Researcher: The target is a DUF1540 domain-containing protein from Lachnospiraceae.

Target sequence: MPLLDCNVVECQHNDSNLCSKSNICVGGEQACSSDCTCCDSFQEKRLDSYSSSTGEASRPTSVTCEATNCAYNEKQLCAANQIGINGHNANAAEQTQCATFKPR

Starting minibinder: NVVVDAEFEAFMRKALRHLGAQSRELQRENARRMTSKFLLKRQGRAPSPAETERHARVVLAFIRANQ

Modelled complex:
Amino acid sequence: MPLLDCNVVECQHNDSNLCSKSNICVGGEQACSSDCTCCDSFQEKRLDSYSSSTGEASRPTSVTCEATNCAYNEKQLCAANQIGINGHNANAAEQTQCATFKPR
Amino acid sequence: NVVVDAEFEAFMRKALRHLGAQSRELQRENARRMTSKFLLKRQGRAPSPAETERHARVVLAFIRANQ
């Protein structure tokens, strides 16, 4: 499982640049660059809720990935040791991306 | 309104290079993702869905016209 760093602080699941989900899905079928990928698990944070997330954020995350053109993609699972998800100021999944994407 | 300036034209040529060989369905999906990120970077704030759609339609028309 890759270690996941995420700078999308706007995501409900982001806690100190870690992800509280144990699994995420990266979209980008036939992506040729990071720009065509996204984190499909993104969920915009709602500021009117003060219930703390009780999920534990961790770096180990299972990553399912539709971007089969990525060198790290093995049967739609990410085999990279570390990945980064970027999307500062995003309010939708399409504004996030996998920064670790590497074309074959 | 979509203003086609030099920056947006350069972006559309990038989209043509990356998406030109994809099916129409994938082109639409990927152009929307690329366009939303382009607009976010240019204006420093997330675009509205309508703003993204207007610009993505122009990108797709550009790709079609240059195939």
């Amino acid at each position: 499982m890759p270690l996941l760093d995420c700078n999308v602080v706007e995501c409900q699941h982001n806690d100190s640049n870690l992800c509280s989900k144990s699994n995420i899905c990266v979209g980008g079928e036939q992506a040729c660059s990071s720009d065509c990928t996204c984190c499909d698990s993104f969920q915009e944070k709602r500021l009117d809720s003060y219930s703390s997330s009780t999920g534990e954020a961790s770096r180990p995350t299972s990553v399912t990935c539709e971007a089969t053109n990525c060198a790290y993609n093995e049967k739609q699972l990410c085999a990279a040791n570390q990945i980064g998800i970027n999307g500062h100021n995003a309010n939708a999944a399409e504004q996030t991306q996998c920064a670790t994407f590497k074309p074959r | 309104n979509v203003v086609v300036d030099a920056e947006f034209e350069a972006f559309m040529r990038k989209a043509l290079r990356h998406l030109g060989a994809q099916s129409r369905e994938l082109q639409r999906e990927n152009a929307r993702r690329m366009t939303s990120k382009f607009l976010l970077k240019r204006q420093g704030r997330a675009p509205s869905p309508a703003e993204t759609e207007r610009h993505a339609r122009v990108v797709l028309a550009f790709i079609r016209a240059n195939q």

All structures and binding outcomes here are computed rather than measured.

True or false: with Pro47 to Leu, the binder is predicted to bind less well than the starting design.

Modeller: True, predicted binding falls, and no reliable placement emerges. The binder's Pro47 only grazes the target's Gln95, so its value may lie in stiffening its loop. Proline stays.

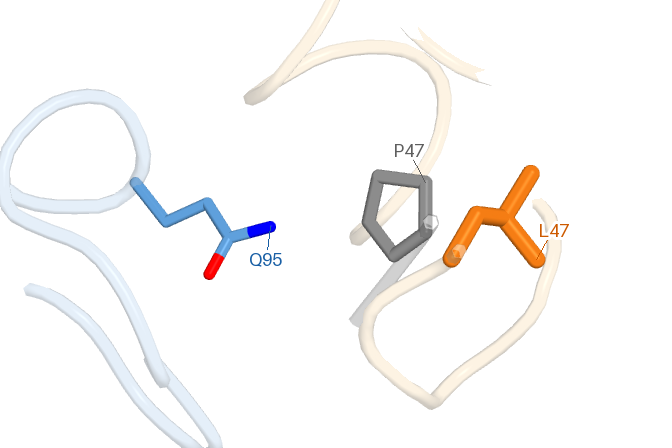
Pro47 to Leu near the target's Gln95, with the old side chain gray, the new one orange and target residues blue. Each close-up shows one of several predicted models, with close polar atoms joined by dashes; the text counts only contacts that most of the models share.

Researcher: Can His18 to Glu be regarded as beneficial?

Modeller: Yes, it is predicted to help, and it carries forward. Both side chains, on the binder's first helix, rest against the target's Cys32 and hydrogen-bond to its Ser33, so the contacts don't explain the gain.

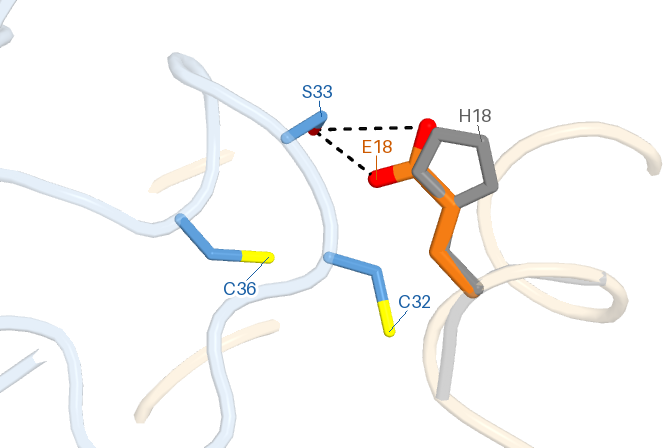
His18 to Glu with the target's Cys32, Ser33 and Cys36.

Researcher: Would ordering Lys41 to Arg give me a better binder?

Modeller: Yes, a better one in prediction, so it is kept. Lysine, on the binder's second helix, has no steady partner, whereas arginine forms a salt bridge with the target's Asp35. Its longer reach probably brings the positive charge within range.

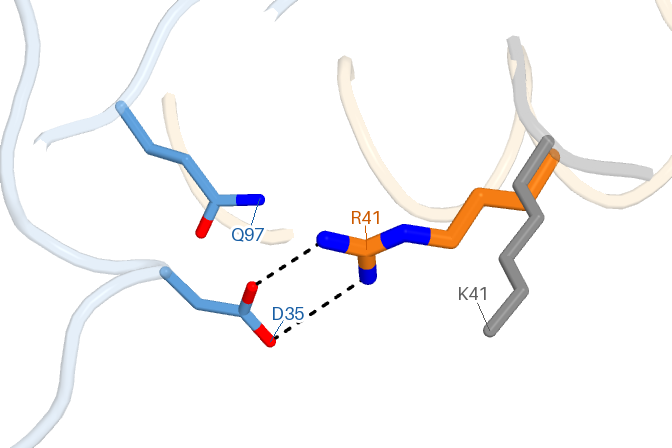
Lys41 to Arg with the target's Asp35 and Gln97.

Researcher: True or false: Lys14 to Pro, Lys37 to Arg and Ala46 to Ile together weaken predicted binding relative to the best design so far.

Modeller: True, severely, leaving no dependable arrangement. The binder's Lys14 normally pairs with the target's Asp35, and its Ala46 lies against the target's Asn91. Its Lys37 hydrogen-bonds to the target backbone at Asp35, Thr37, Glu94 and Thr96. Proline could disrupt the first helix and the larger residues could crowd their sites, but the effects can't be separated.

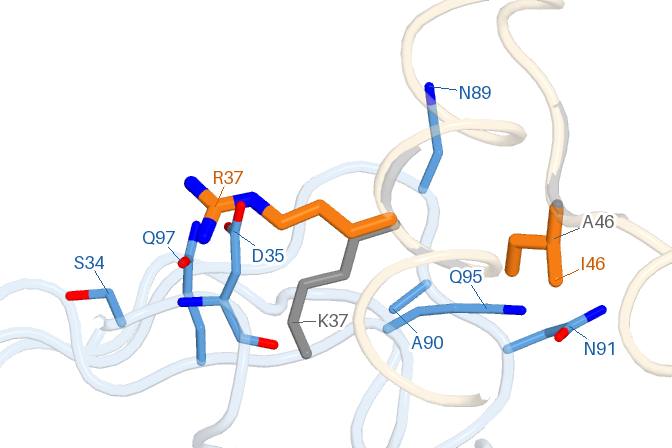
Lys37 to Arg and Ala46 to Ile, laid onto the earlier pose, with target residues including Asp35, Asn91 and Gln95.

Researcher: Can Glu18 to Ser, Lys37 to Arg and Thr52 to Asn be considered helpful together?

Modeller: No, they are predicted to be very harmful, with the binder's position again uncertain. Before the change, its Glu18 bonds to the target's Ser33 and its Thr52 just brushes the target's Glu94. Arg37 recurs, so its broad tip may misfit a site suited to lysine, though neither design isolates it.

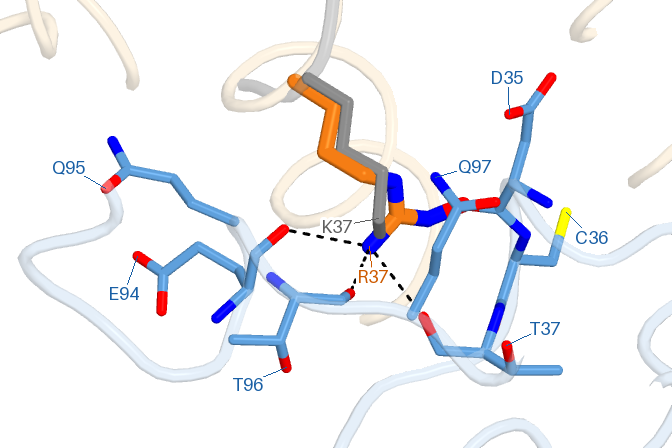
Lys37 to Arg among target residues including Asp35, Thr37, Glu94 and Thr96.

Researcher: Would Asn30 to His give me a better binder?

Modeller: Yes, the prediction improves, making this the best design so far. On the second helix, histidine keeps asparagine's contact with the target's Cys36, leans against its Gly28 and hydrogen-bonds to its Glu29 backbone. Whether those additions cause the gain is uncertain.

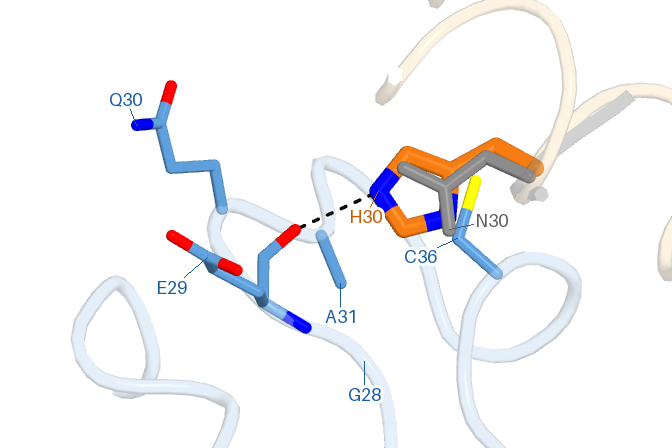
Asn30 to His with target residues including Gly28, Glu29 and Cys36.

Researcher: True or false: Leu26 to Met lowers predicted binding.

Modeller: False, it is expected to bind just as well, so leucine stays. Both greasy side chains cover the target's Glu29 and Gln30 from the second helix. The binder's His30 loses touch with the target's Gly28 at no apparent cost.

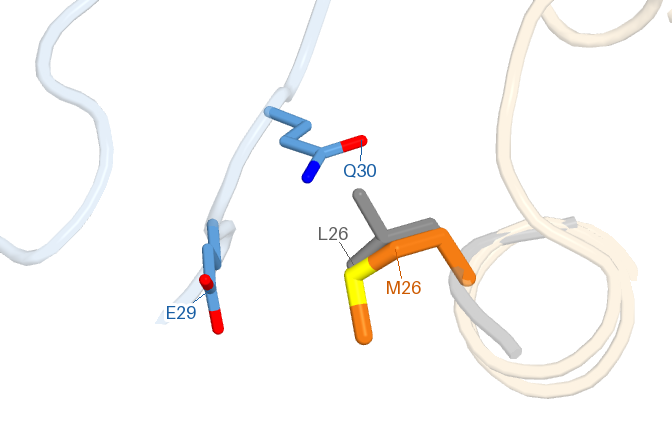
Leu26 to Met with the target's Glu29 and Gln30.

Researcher: Can Arg33 to Asn be regarded as beneficial?

Modeller: No, it is detrimental in the prediction. The binder's arginine hydrogen-bonds to the target's Cys36 backbone and lies along its Cys38 and Glu94. Asparagine retains only Glu94, probably being too short for the rest, and the binder's Lys37 slips off the target's Thr96.

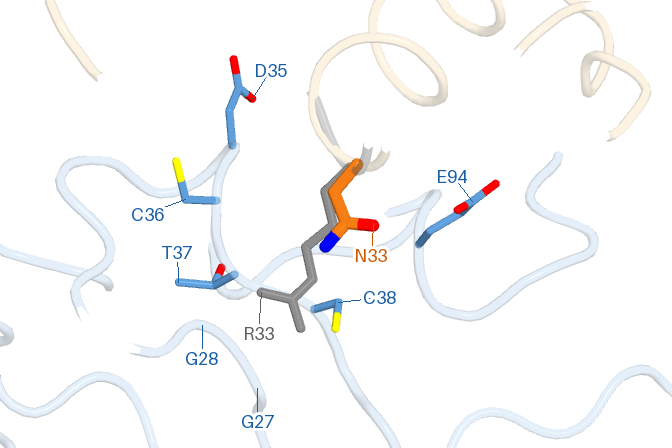
Arg33 to Asn with target residues including Cys36, Cys38 and Glu94.

Researcher: Would ordering Phe11 to Leu, Gln22 to Met and Glu29 to Ile together get me a better binder?

Modeller: Yes, a better one is predicted, and all three carry forward. In a binder loop, Met22 trades glutamine's hydrogen bond to the target's Gln30 backbone for close contact with that residue. Binder positions 11 and 29 have no steady target contact before or after. This design alone can't assign the credit.

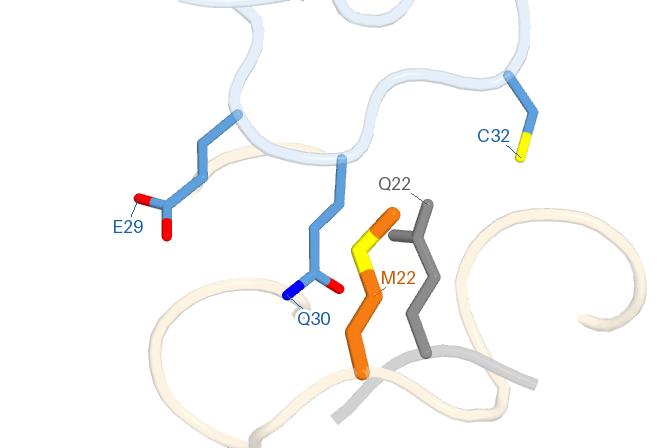
Gln22 to Met with the target's Glu29, Gln30 and Cys32.

Researcher: True or false: with Val3 to Arg, Leu26 to Val and Arg45 to Gly, predicted binding drops below the best design so far.

Modeller: True, far below. The binder's shorter Val26 keeps the target's Gln30 but loses its Glu29. The binder's His30 also loses a hydrogen bond to the target's Cys36 backbone, and its Arg33 leaves the target's Cys38. Binder positions 3 and 45 make no steady contact either way, but could matter through the fold.

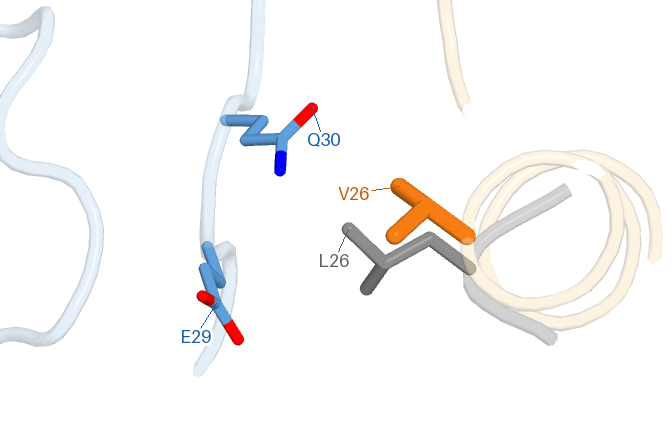
Leu26 to Val with the target's Glu29 and Gln30.

Researcher: Can His30 to Ala be counted as beneficial?

Modeller: No, it is predicted to be inconsequential, and histidine stays. Alanine gives up the contact with the target's Gly28 and the bonds to its Glu29 and Cys36 backbone, only skimming Cys36. Those interactions appear dispensable, so they don't readily explain histidine's advantage over asparagine.

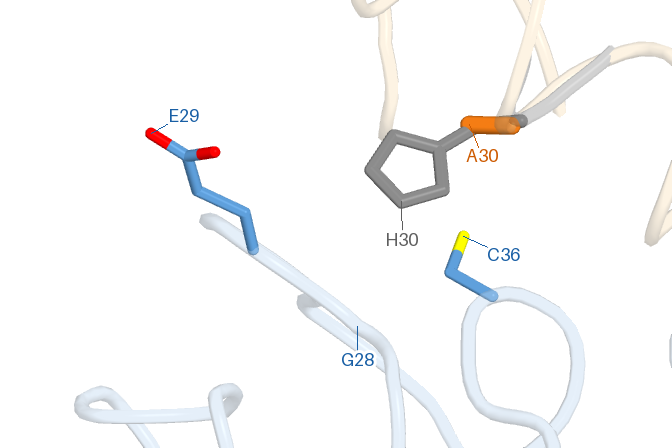
His30 to Ala with the target's Gly28, Glu29 and Cys36.

Researcher: Would combining His30 to Gln, Arg45 to Gly and Leu60 to Met give me a better binder?

Modeller: No, a worse one by prediction. Glutamine preserves histidine's hydrogen bonds and loses only the target's Gly28, which alanine does without. Binder positions 45 and 60 remain without steady partners, so the contacts leave the decline unexplained. Gly45 appears in another weakened design and might loosen its loop.

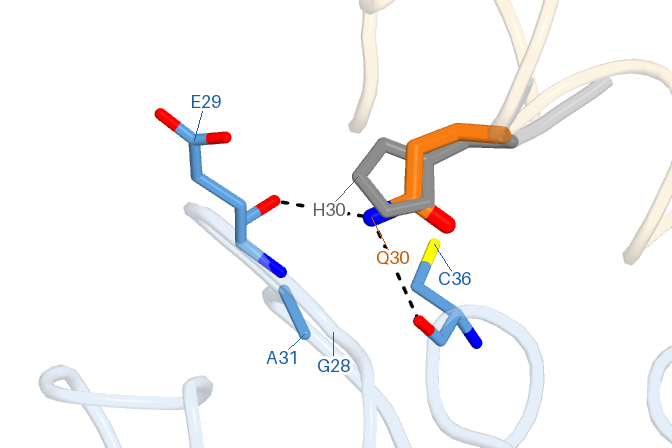
His30 to Gln with target residues including Gly28, Glu29 and Cys36.

Researcher: True or false: Leu40 to Lys reduces predicted binding.

Modeller: False, it is expected to bind about equally, so leucine remains. On the second helix, lysine's hydrocarbon stem takes over leucine's contacts with the target's Asn89 and Gln95. An added hydrogen bond to the target's His88 backbone brings no evident gain.

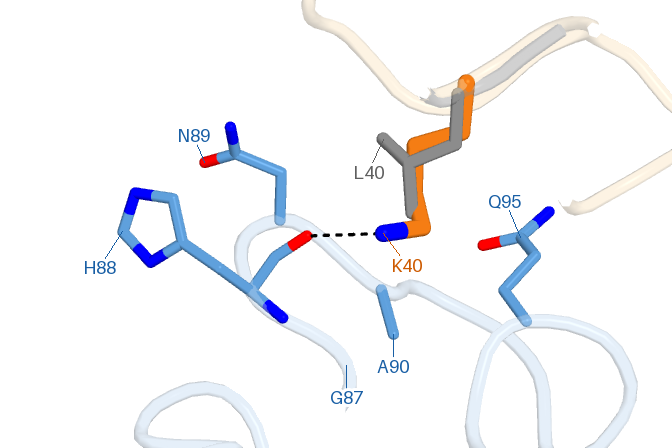
Leu40 to Lys with target residues including His88, Asn89 and Gln95.

Researcher: Can Lys14 to His be regarded as helpful?

Modeller: No, it is predicted to hurt. The binder loses this salt bridge to the target's Asp35, and histidine makes only glancing contact with the target's Ser33 and Asp35. Being shorter and mostly uncharged, it is probably a poor partner for aspartate.

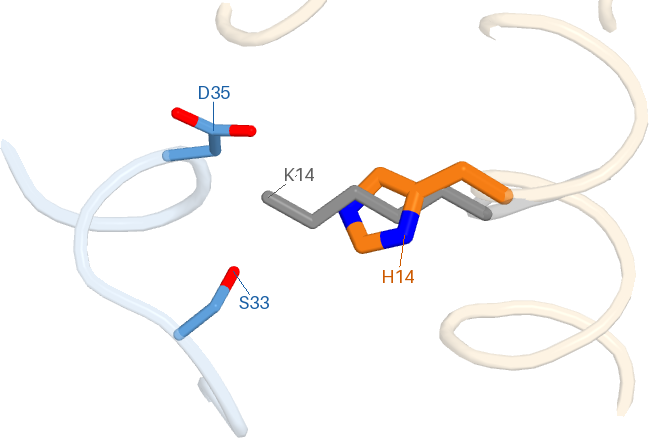
Lys14 to His with the target's Ser33 and Asp35.

Researcher: Would ordering Lys37 to Gln get me a better binder?

Modeller: No, a much worse one is predicted, with no trustworthy binding arrangement. The binder's lysine nestles among the target's Asp35, Glu94, Gln95 and Gln97 while bonding to the surrounding backbone. That site probably needs a compact positive tip on a long stem, which would fit the arginine designs too.

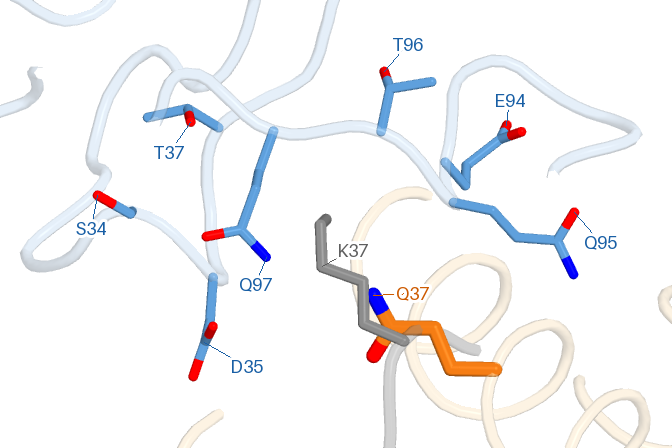
Lys37 to Gln among target residues including Asp35, Thr37, Glu94 and Thr96.

Researcher: True or false: returning Met22 to Gln weakens predicted binding.

Modeller: False, the prediction is about level, and methionine stays. Glutamine regains its hydrogen bond to the target's Gln30 backbone in place of methionine's contact. The earlier joint gain therefore probably owes more to the binder's Leu11, Ile29 or both, perhaps through the fold.

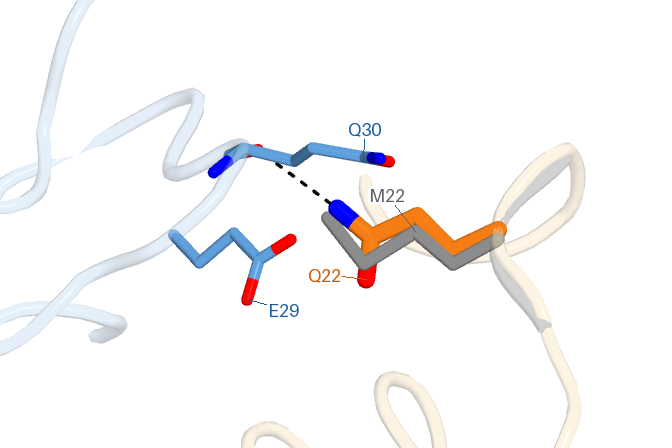
Met22 to Gln with the target's Glu29 and Gln30.

Researcher: Can Arg33 to Gly be considered beneficial?

Modeller: No, it is predicted to be highly detrimental, and the binder has no well-defined placement. Glycine removes the side chain that meets the target's Cys36, Cys38 and Glu94, and may also destabilize the second helix. As with asparagine, reach seems to matter.

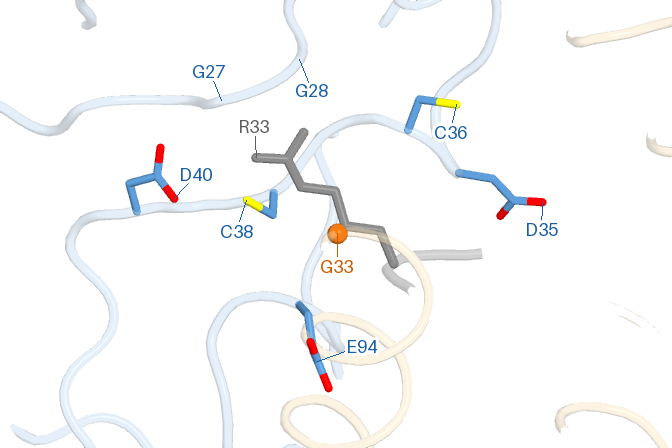
Arg33 to Gly, laid onto the earlier pose, with target residues including Cys36, Cys38 and Glu94.

Researcher: Would Lys14 to Ser, Glu18 to Lys and Leu19 to Met together give me a better binder?

Modeller: No, a far worse one in prediction. The binder's Lys18 still meets the target's Cys32 and Ser33 and gains a salt bridge to its Asp35, but binder positions 14 and 41 both lose theirs. Its Met19 also drops leucine's faint contact with the target's Cys36. The new bridge apparently cannot compensate, though no single substitution can be blamed.

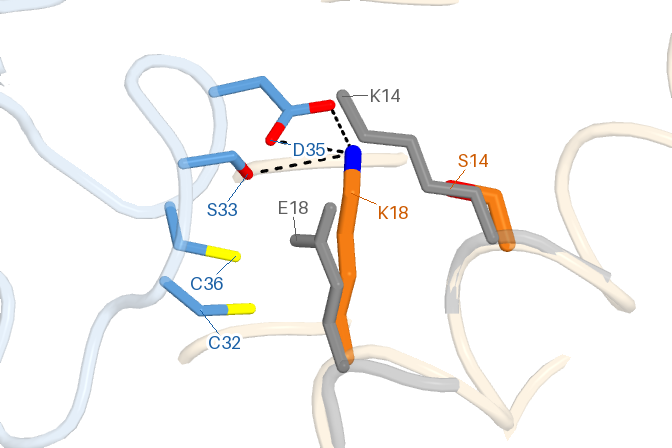
Glu18 to Lys and Lys14 to Ser with the target's Cys32, Ser33, Asp35 and Cys36.

Researcher: Which design comes out best overall?

Modeller: The one carrying Phe11 to Leu, His18 to Glu, Gln22 to Met, Glu29 to Ile, Asn30 to His and Lys41 to Arg. It is predicted to bind far better than the start, with a confidently modelled interface.

Final sequence: NVVVDAEFEALMRKALRELGAMSRELQRIHARRMTSKFLLRRQGRAPSPAETERHARVVLAFIRANQ

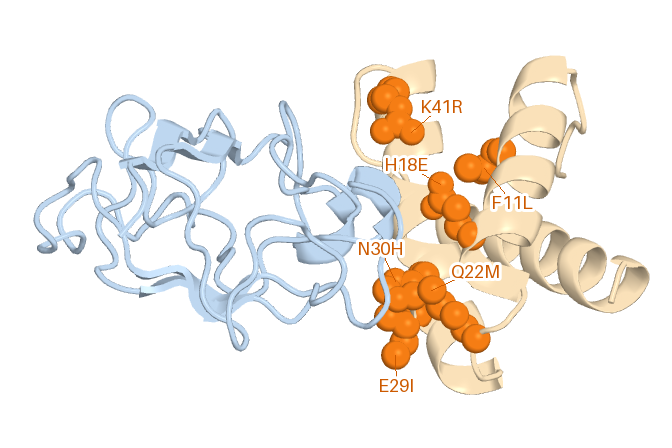
The final complex, target pale blue and binder pale orange, with side chains that differ from the start as orange spheres.

Researcher: What does this target want from a binder?

Modeller: The predictions favor long, positively charged side chains on the binder: Lys37 bonding to the target backbone around Asp35 and Glu94, Arg33 reaching the target's Cys36 and Cys38, and Lys14 and Arg41 pairing with its Asp35. They also favor the binder's Glu18 beside the target's Ser33, and leucine or methionine at binder position 26. The binder's Arg32 and Ser36 meet the target's Glu94, and its Met34 meets the target's Asp35 and Cys36, though all three are untested.

There is latitude at binder positions 22 (methionine or glutamine), 30 (histidine or alanine) and 40 (leucine or lysine). The predictions favor keeping the binder's Leu11, Ile29 and Pro47, and argue against replacing its Lys37, shortening its Arg33 or giving up its salt bridges to the target's Asp35.